# Fitting a minibinder to a Chitinophaga HEPN domain

This site poses a problem of mixed chemistry. On a mostly helical surface, methionine, isoleucine and tyrosine lie among lysines, a glutamate and polar amides. A binder has to cover the greasy side chains while leaving their charged neighbours with partners or water.

The target is a HEPN domain-containing protein from Chitinophaga: MSNAPSFKEKANQNLISAKLLIDKHIYCSSVHCSFYYCLQNLLHVLFTKKKYDKAQFIADTKNNNTGTHLQASKLIGIEIAKVNMEDYKWYQKHFPELKKLREKADYSDEFIAQEEVHEALNKAQSIATLVNKI

The starting design is a 94-residue minibinder: SKKDDDDDDDTEEQKKVKKELLELLVEFIEKLFDLVDKIKSEKDLDDLFKEYKKKVKEAMKKGPLSEADKKKQLDMLEEQYEYHLEQLKEKKKQ

Modelled complex:
């Protein structure tokens, strides 16, 4: 039995944090939390619902010379495509947009606007809803 | 509804062909990802696209699909090819 929080629990903590940070006008950190809420929902679905092996997932990221975010995005995209190609096309557009907002929030010297912080939260919630129903 | 498709007028033959086409499209997508992950050539992607275009056309002969459905299937194949071609080009810039 594990006492550590699951990916679903971590994602929910990030969602709560994202909303609180918006209320406090701390927009860069809010975008960061929105992105990880989304990512941790992807990981939850992959490992709990789709039964991907964690050790193999880690090995594949190294073998493909890729990062965890892109590997998770790829595998979830394939799982969405198996169910609904129109949802997959939507996902192919919106996940990279969310990832770019997070990159701006984390690594640029630009401010995050109010509309951008809400865009990140809304995209993260929409993607989480989509992936949890597959 | 994704599970039941209650408004779907498709015959059982049409449903079977559409399922086979989805499986081919997913196979194509998986192989496109593999070529991009391994940073293969643009020719490899083009060859794969031509191979799967032929497979999709052959599968469409197995049942009655409208011309609109046929176009939709071929358009989806091309869209995925173009998406992954762009991803390959981006990865090569690194």

Every structure here is a computed model, and every gain or loss of binding is calculated rather than measured.

The binder's helix 1 runs from target M85 past I78 to K74 and N64, while its helix 3 meets target M85, Y88, K89 and Q92. Each trial edits the best design so far, called the template. Edited residues always belong to the binder.

## Trial 1: K2Y + L22F + D37G + Q80Y

Q: K2 grazes target D87, and L22 grazes target A81, K82 and M85. D37 forms a salt bridge with target K74, and Q80 hydrogen-bonds to target Q92. Would I regret ordering this variant?

A: Probably; predicted binding gets far worse, with no reliable bound structure. Glycine removes a charge pair and tends to weaken helices, though the added aromatics may share the blame.

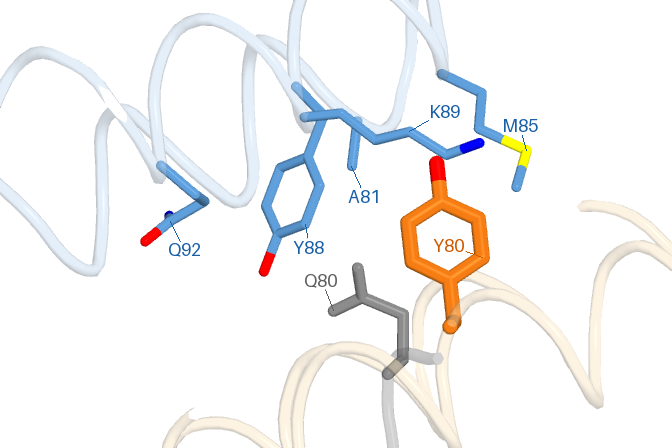
Q80Y near target Y88, K89 and Q92, with the old side chain gray, the new one orange and target residues blue. Here and below, any dashes link polar atoms that lie close in one sampled model; the text goes by what most predictions agree on, which may be fewer bonds.

## Trial 2: L25Q + V26T + F33E + M76L

Q: L25 and M76 rest against target M85, V26 against target A81 and K82, and F33 against target K74 and I78. Is this a gain-of-binding variant?

A: No, a large loss is predicted, and the binder cannot be placed with confidence. Making helix 1's greasy face polar probably reduces the reward for burying it.

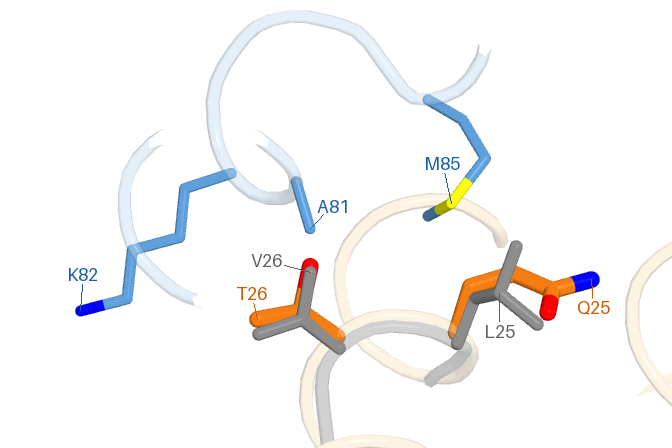
V26T and L25Q near target A81, K82 and M85, with the variant laid onto the template's pose.

## Trial 3: L22H + L25I + M76W + Q80E

Q: L22 only brushes the target, L25 and M76 touch target M85, and Q80 meets target Y88 and Q92. Would this variant lose grip?

A: No, its modelled grip tightens, and it becomes the template. H22 hydrogen-bonds to the backbone of target A81 and lies against target K82 and M85. I25 keeps the methionine contact, while W76 spans target M85 and E86. E80 hydrogen-bonds to target Y88 and Q92 and pairs with target K89. Extra packing and polar bonds may both help, but no edit can be credited alone.

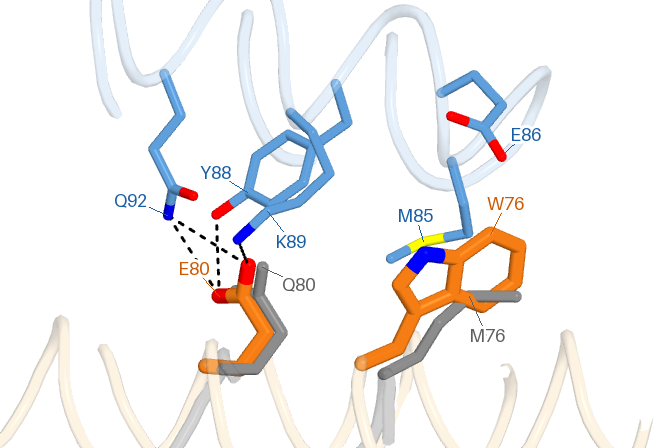
Q80E and M76W with target M85, E86, Y88, K89 and Q92.

## Trial 4: I25A + E30K + D37Y + K72E

Q: I25 touches target M85, and E30 touches target I78. D37 bonds to target N64 and K74, and K72 pairs with target E86. Would I regret this order?

A: Probably; computed binding falls sharply, leaving no trustworthy pose. Alanine offers the methionine less cover, tyrosine cannot replace aspartate's charge, and E72 would face another acid. Any of these could contribute.

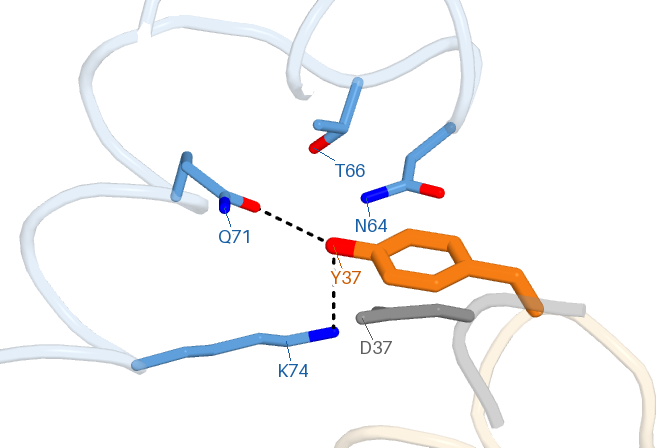
D37Y near target N64, T66, Q71 and K74.

## Trial 5: E30R + D37N + K72Y + E79K

Q: E30 lies on target I78, while D37, K72 and E79 form salt bridges with target K74, E86 and K89, respectively. Should this count as a gain of binding?

A: No, it is predicted to lose heavily, and its placement is uncertain. Those charge pairs become impossible, and the new positive side chains may be repelled by the site's lysines.

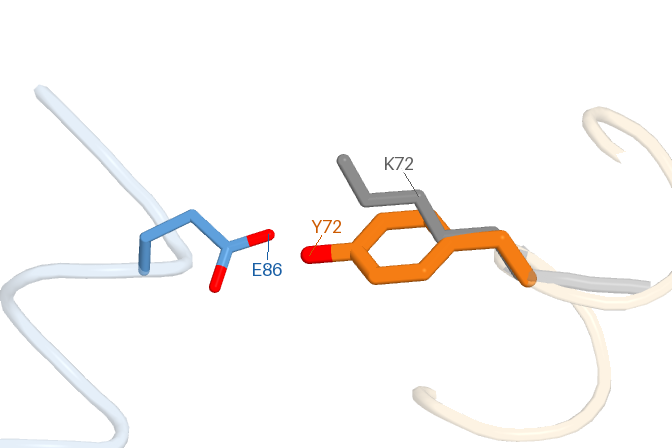
K72Y near target E86, with the variant laid onto the template's pose.

## Trial 6: H22Q + E30Q + W76L + Y83F

Q: H22 bonds to target A81 and touches target K82 and M85. E30 meets target I78, W76 target M85 and E86, and Y83 target Q92. Would the grip loosen?

A: Yes, it is expected to loosen. Q22 keeps the backbone bond but gives up the packing, and L76 touches target M85 and K89. Q30 and F83 keep their partners. Losing histidine's flat ring is one possible cost.

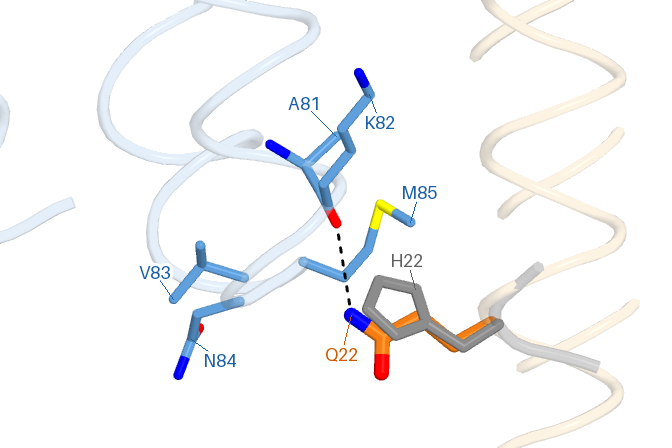
H22Q beside target A81 through M85.

## Trial 7: K3S + E80Q

Q: K3 has no steady partner. E80 hydrogen-bonds to target Y88 and Q92 and pairs with target K89. Would I regret ordering these edits?

A: Not really; predicted binding is about the same, and the template stays. S3 is also unengaged. Q80 loses the salt bridge and the bond to target Y88, but still leans on that ring and bonds to target Q92. The charge therefore seems dispensable.

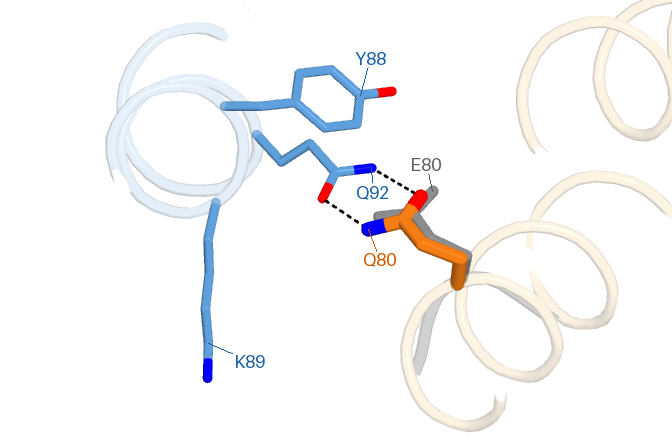
E80Q with target Y88, K89 and Q92.

## Trial 8: I29W + E30V + D37Q + E79W

Q: I29 nestles against target M85 and Y88, and E30 against target I78. D37 and E79 pair with target K74 and K89, respectively. Does this variant gain binding?

A: No, the model predicts a steep loss and finds no convincing pose. Tryptophan may overfill position 29, and the acids facing those lysines are gone.

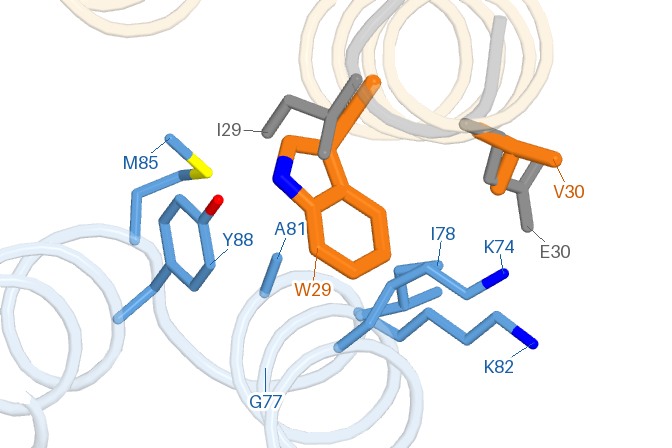
I29W and E30V near target I78, M85 and Y88, with the variant laid onto the template's pose.

## Trial 9: E80A + Y83L

Q: E80 engages target Y88, K89 and Q92, and Y83 rests on target Q92. If this variant were made, would it lose grip?

A: Yes, its predicted grip loosens greatly. A80 makes no lasting contact, L83 touches target K89 instead, and binder K72 loses its salt bridge. Unlike trial 7, neither position now holds target Y88 or Q92, which probably explains the difference.

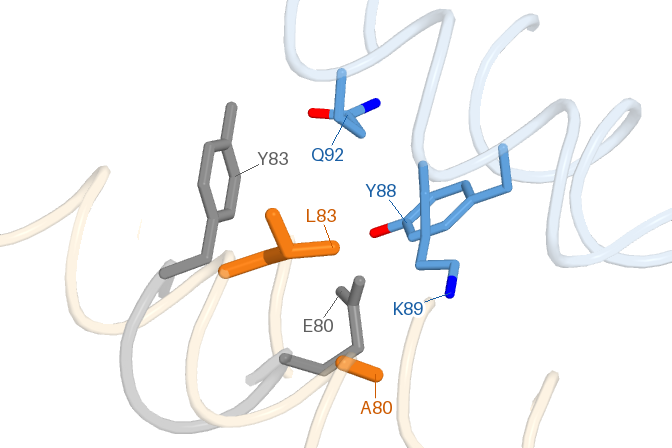
E80A and Y83L with target Y88, K89 and Q92.

## Trial 10: D8P + E23R

Q: Neither D8, in the N-terminal loop, nor E23, on helix 1, steadily touches the target. Is this an order I'd regret?

A: No, computed binding improves, and this becomes the template. Neither new residue engages the target, and binder H22 loses contact with target M85, so the contacts do not explain the gain. Proline might restrain the loop.

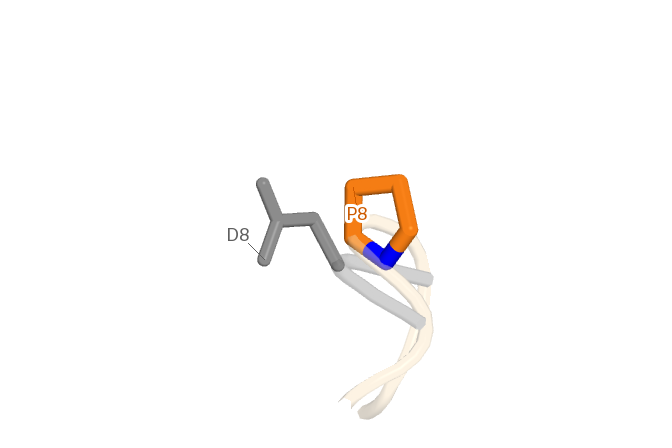
D8P, with no target residue close enough to draw.

## Trial 11: I25L + F33N + K72A + E80K

Q: I25 touches target M85, F33 covers target K74 and I78, K72 grazes target E86, and E80 engages target Y88, K89 and Q92. Is this a gain-of-binding variant?

A: No, predicted binding drops steeply, with no dependable pose. Leucine served at 25 in the starting design, so likelier causes are the lost aromatic ring and a lysine placed opposite target K89.

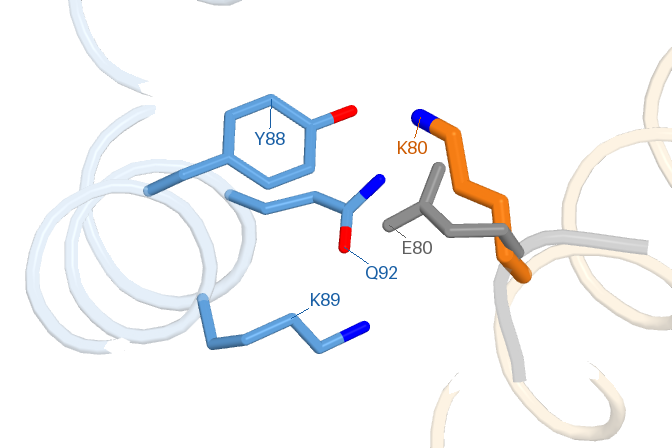
E80K near target Y88, K89 and Q92, with the variant laid onto the template's pose.

## Trial 12: D4M + I29M + F33N + E79L

Q: D4 has no steady partner. I29 meets target M85 and Y88, F33 target K74 and I78, and E79 target K89. Would the grip weaken?

A: Yes, greatly in the prediction, and the bound arrangement is unresolved. Small, polar asparagine probably cannot cover isoleucine and lysine's hydrocarbon stem as phenylalanine does, although F33N never appears alone.

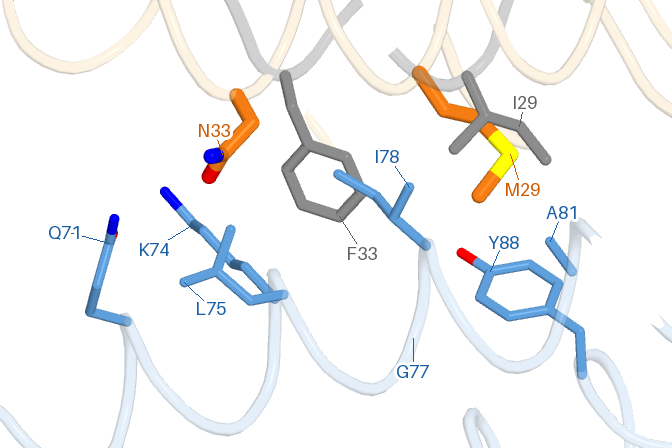
I29M and F33N near target K74, I78, A81 and Y88.

## Trial 13: D4A + W76L

Q: D4 makes no lasting contact, while W76 lies across target M85 and E86. Would I regret ordering this pair?

A: Not really; modelled binding is essentially unchanged, and the template stays. A4 brushes target N84, and L76 touches target M85 and K89. Position 76 seems to accept different hydrophobic shapes, which shifts suspicion in trial 6 toward the other edits.

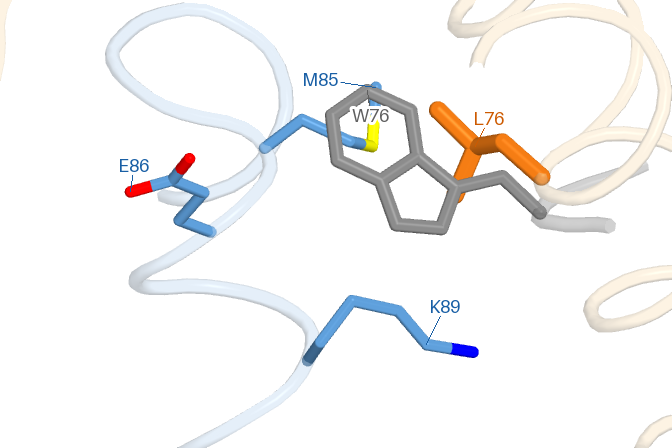
W76L with target M85, E86 and K89.

## Trial 14: I29F + E30V

Q: I29 sits against target M85 and Y88, and E30 against target I78. Should this be considered a gain of binding?

A: No, a large loss is expected, and no credible pose emerges. A rigid ring may fit position 29 poorly, while valine shortens the reach of 30 and removes its charge. Adding hydrophobicity does not ensure a fit.

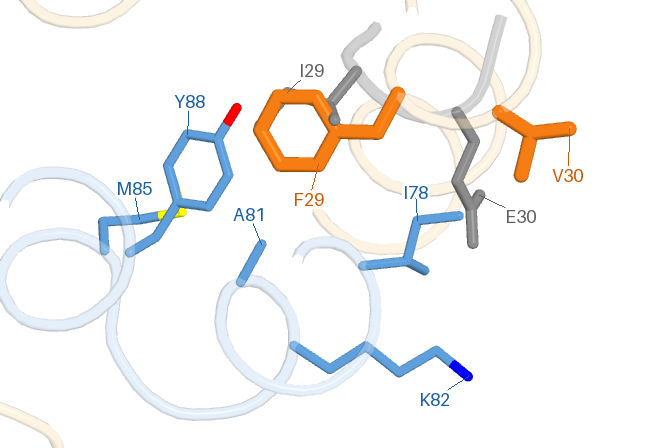
I29F and E30V near target I78, M85 and Y88.

## Trial 15: K2N + D4A

Q: K2 and D4 lie in the N-terminal loop, neither with a steady target partner. Would this variant lose grip?

A: No, its predicted grip tightens, and it becomes the template. N2 hydrogen-bonds to the backbone of target M85, A4 nestles against target N84, M85 and E86, and binder K3 bonds backbone to backbone with target V83. The docked loop apparently outweighs losing binder E79's salt bridge and binder V26's contact with target A81. D4A brought no gain alongside W76L, so K2N or the combination may be responsible.

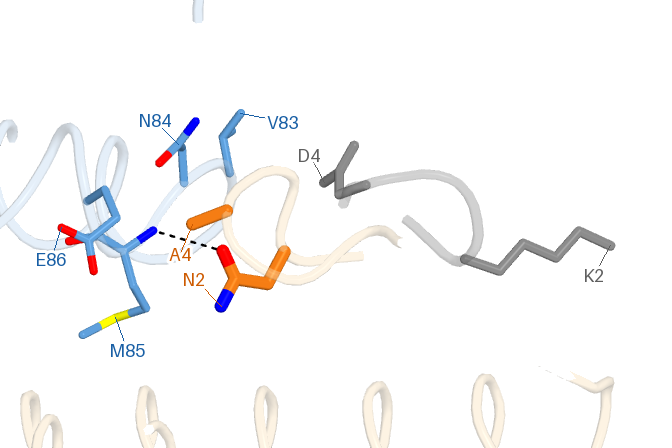
D4A and K2N beside target V83 through E86, with the old binder laid onto the new pose.

## Trial 16: S1A + H22F + Y83T + K91G

Q: S1 grazes target K82 and V83, and K91 grazes target N64. H22 bonds to target A81, and Y83 rests on target Q92. Would I regret this one?

A: Probably; computed binding is far worse. F22 touches target K82, V83 and M85 but cannot make histidine's hydrogen bond. A1 still grazes target V83, T83 and G91 have no steady partners, and binder N2 and K3 lose their backbone bonds. The added packing seems a poor trade.

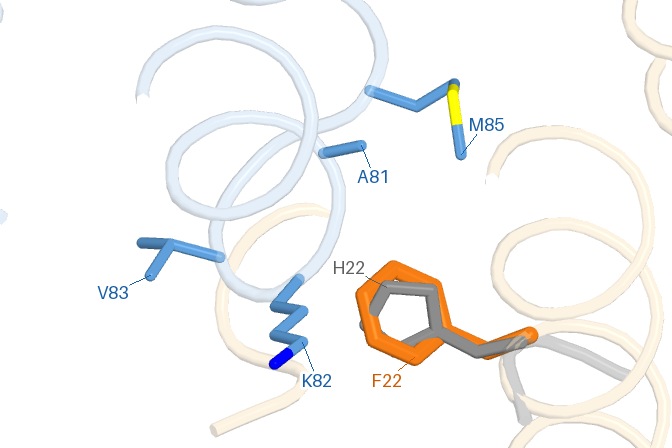
H22F with target A81, K82, V83 and M85.

## Trial 17: A4T + Y83H

Q: A4 fits against target N84, M85 and E86, and Y83 against target Q92. Does this variant gain binding?

A: No, it is predicted to lose binding. H83 still touches target Q92, but T4 disengages and the loop's backbone bonds vanish, though binder K72 and E79 regain their salt bridges. Branched threonine may be too bulky for the docked loop; Y83H could also contribute.

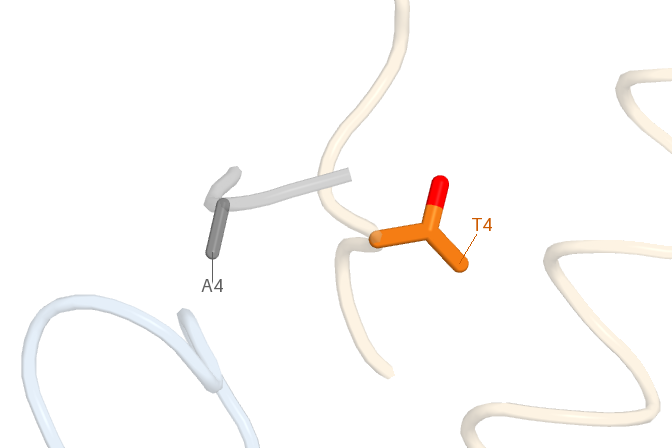
A4T, with the old binder laid onto the new pose and no target residue close enough to draw.

## What this target wants

The best design comes from trial 15 and carries K2N + D4A + D8P + L22H + E23R + L25I + M76W + Q80E. Its predicted binding is far better than the start's, with a confidently modelled interface.

Final sequence: SNKADDDPDDTEEQKKVKKELHRLIVEFIEKLFDLVDKIKSEKDLDDLFKEYKKKVKEAMKKGPLSEADKKKQLDWLEEEYEYHLEQLKEKKKQ

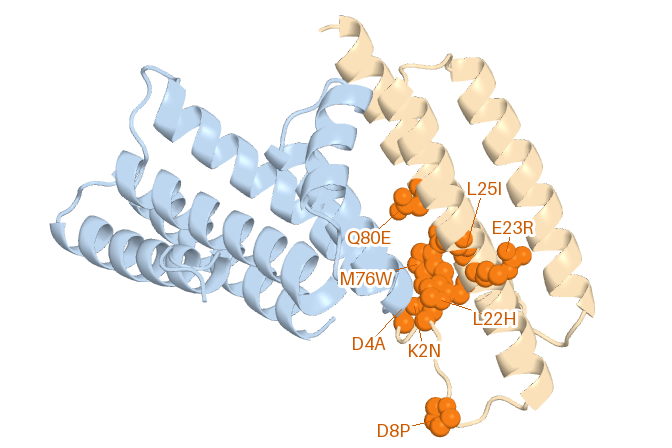
The final complex, with the target pale blue, the binder pale orange and side chains that differ from the start as orange spheres.

The predictions favor hydrophobic cover for target M85: isoleucine or leucine at binder position 25, isoleucine at 29, and tryptophan or leucine at 76. Along helix 1, they favor V26 against target K82, and E30 and F33 against target I78.

Around that cover, they favor well-placed polar groups: binder H22 for the backbone of target A81, D37 for target N64 and K74, and glutamate or glutamine at 80 for target Y88 and Q92, with binder Y83 alongside. Asparagine at 2 and alanine at 4 accompany a binder loop that docks along target V83 to E86.

They disfavor aromatics at 29, polar residues at 33, replacing D37, positive charges facing target lysines, and trimming 80 and 83 together. These warnings come from combined edits, so each individual cost remains an inference.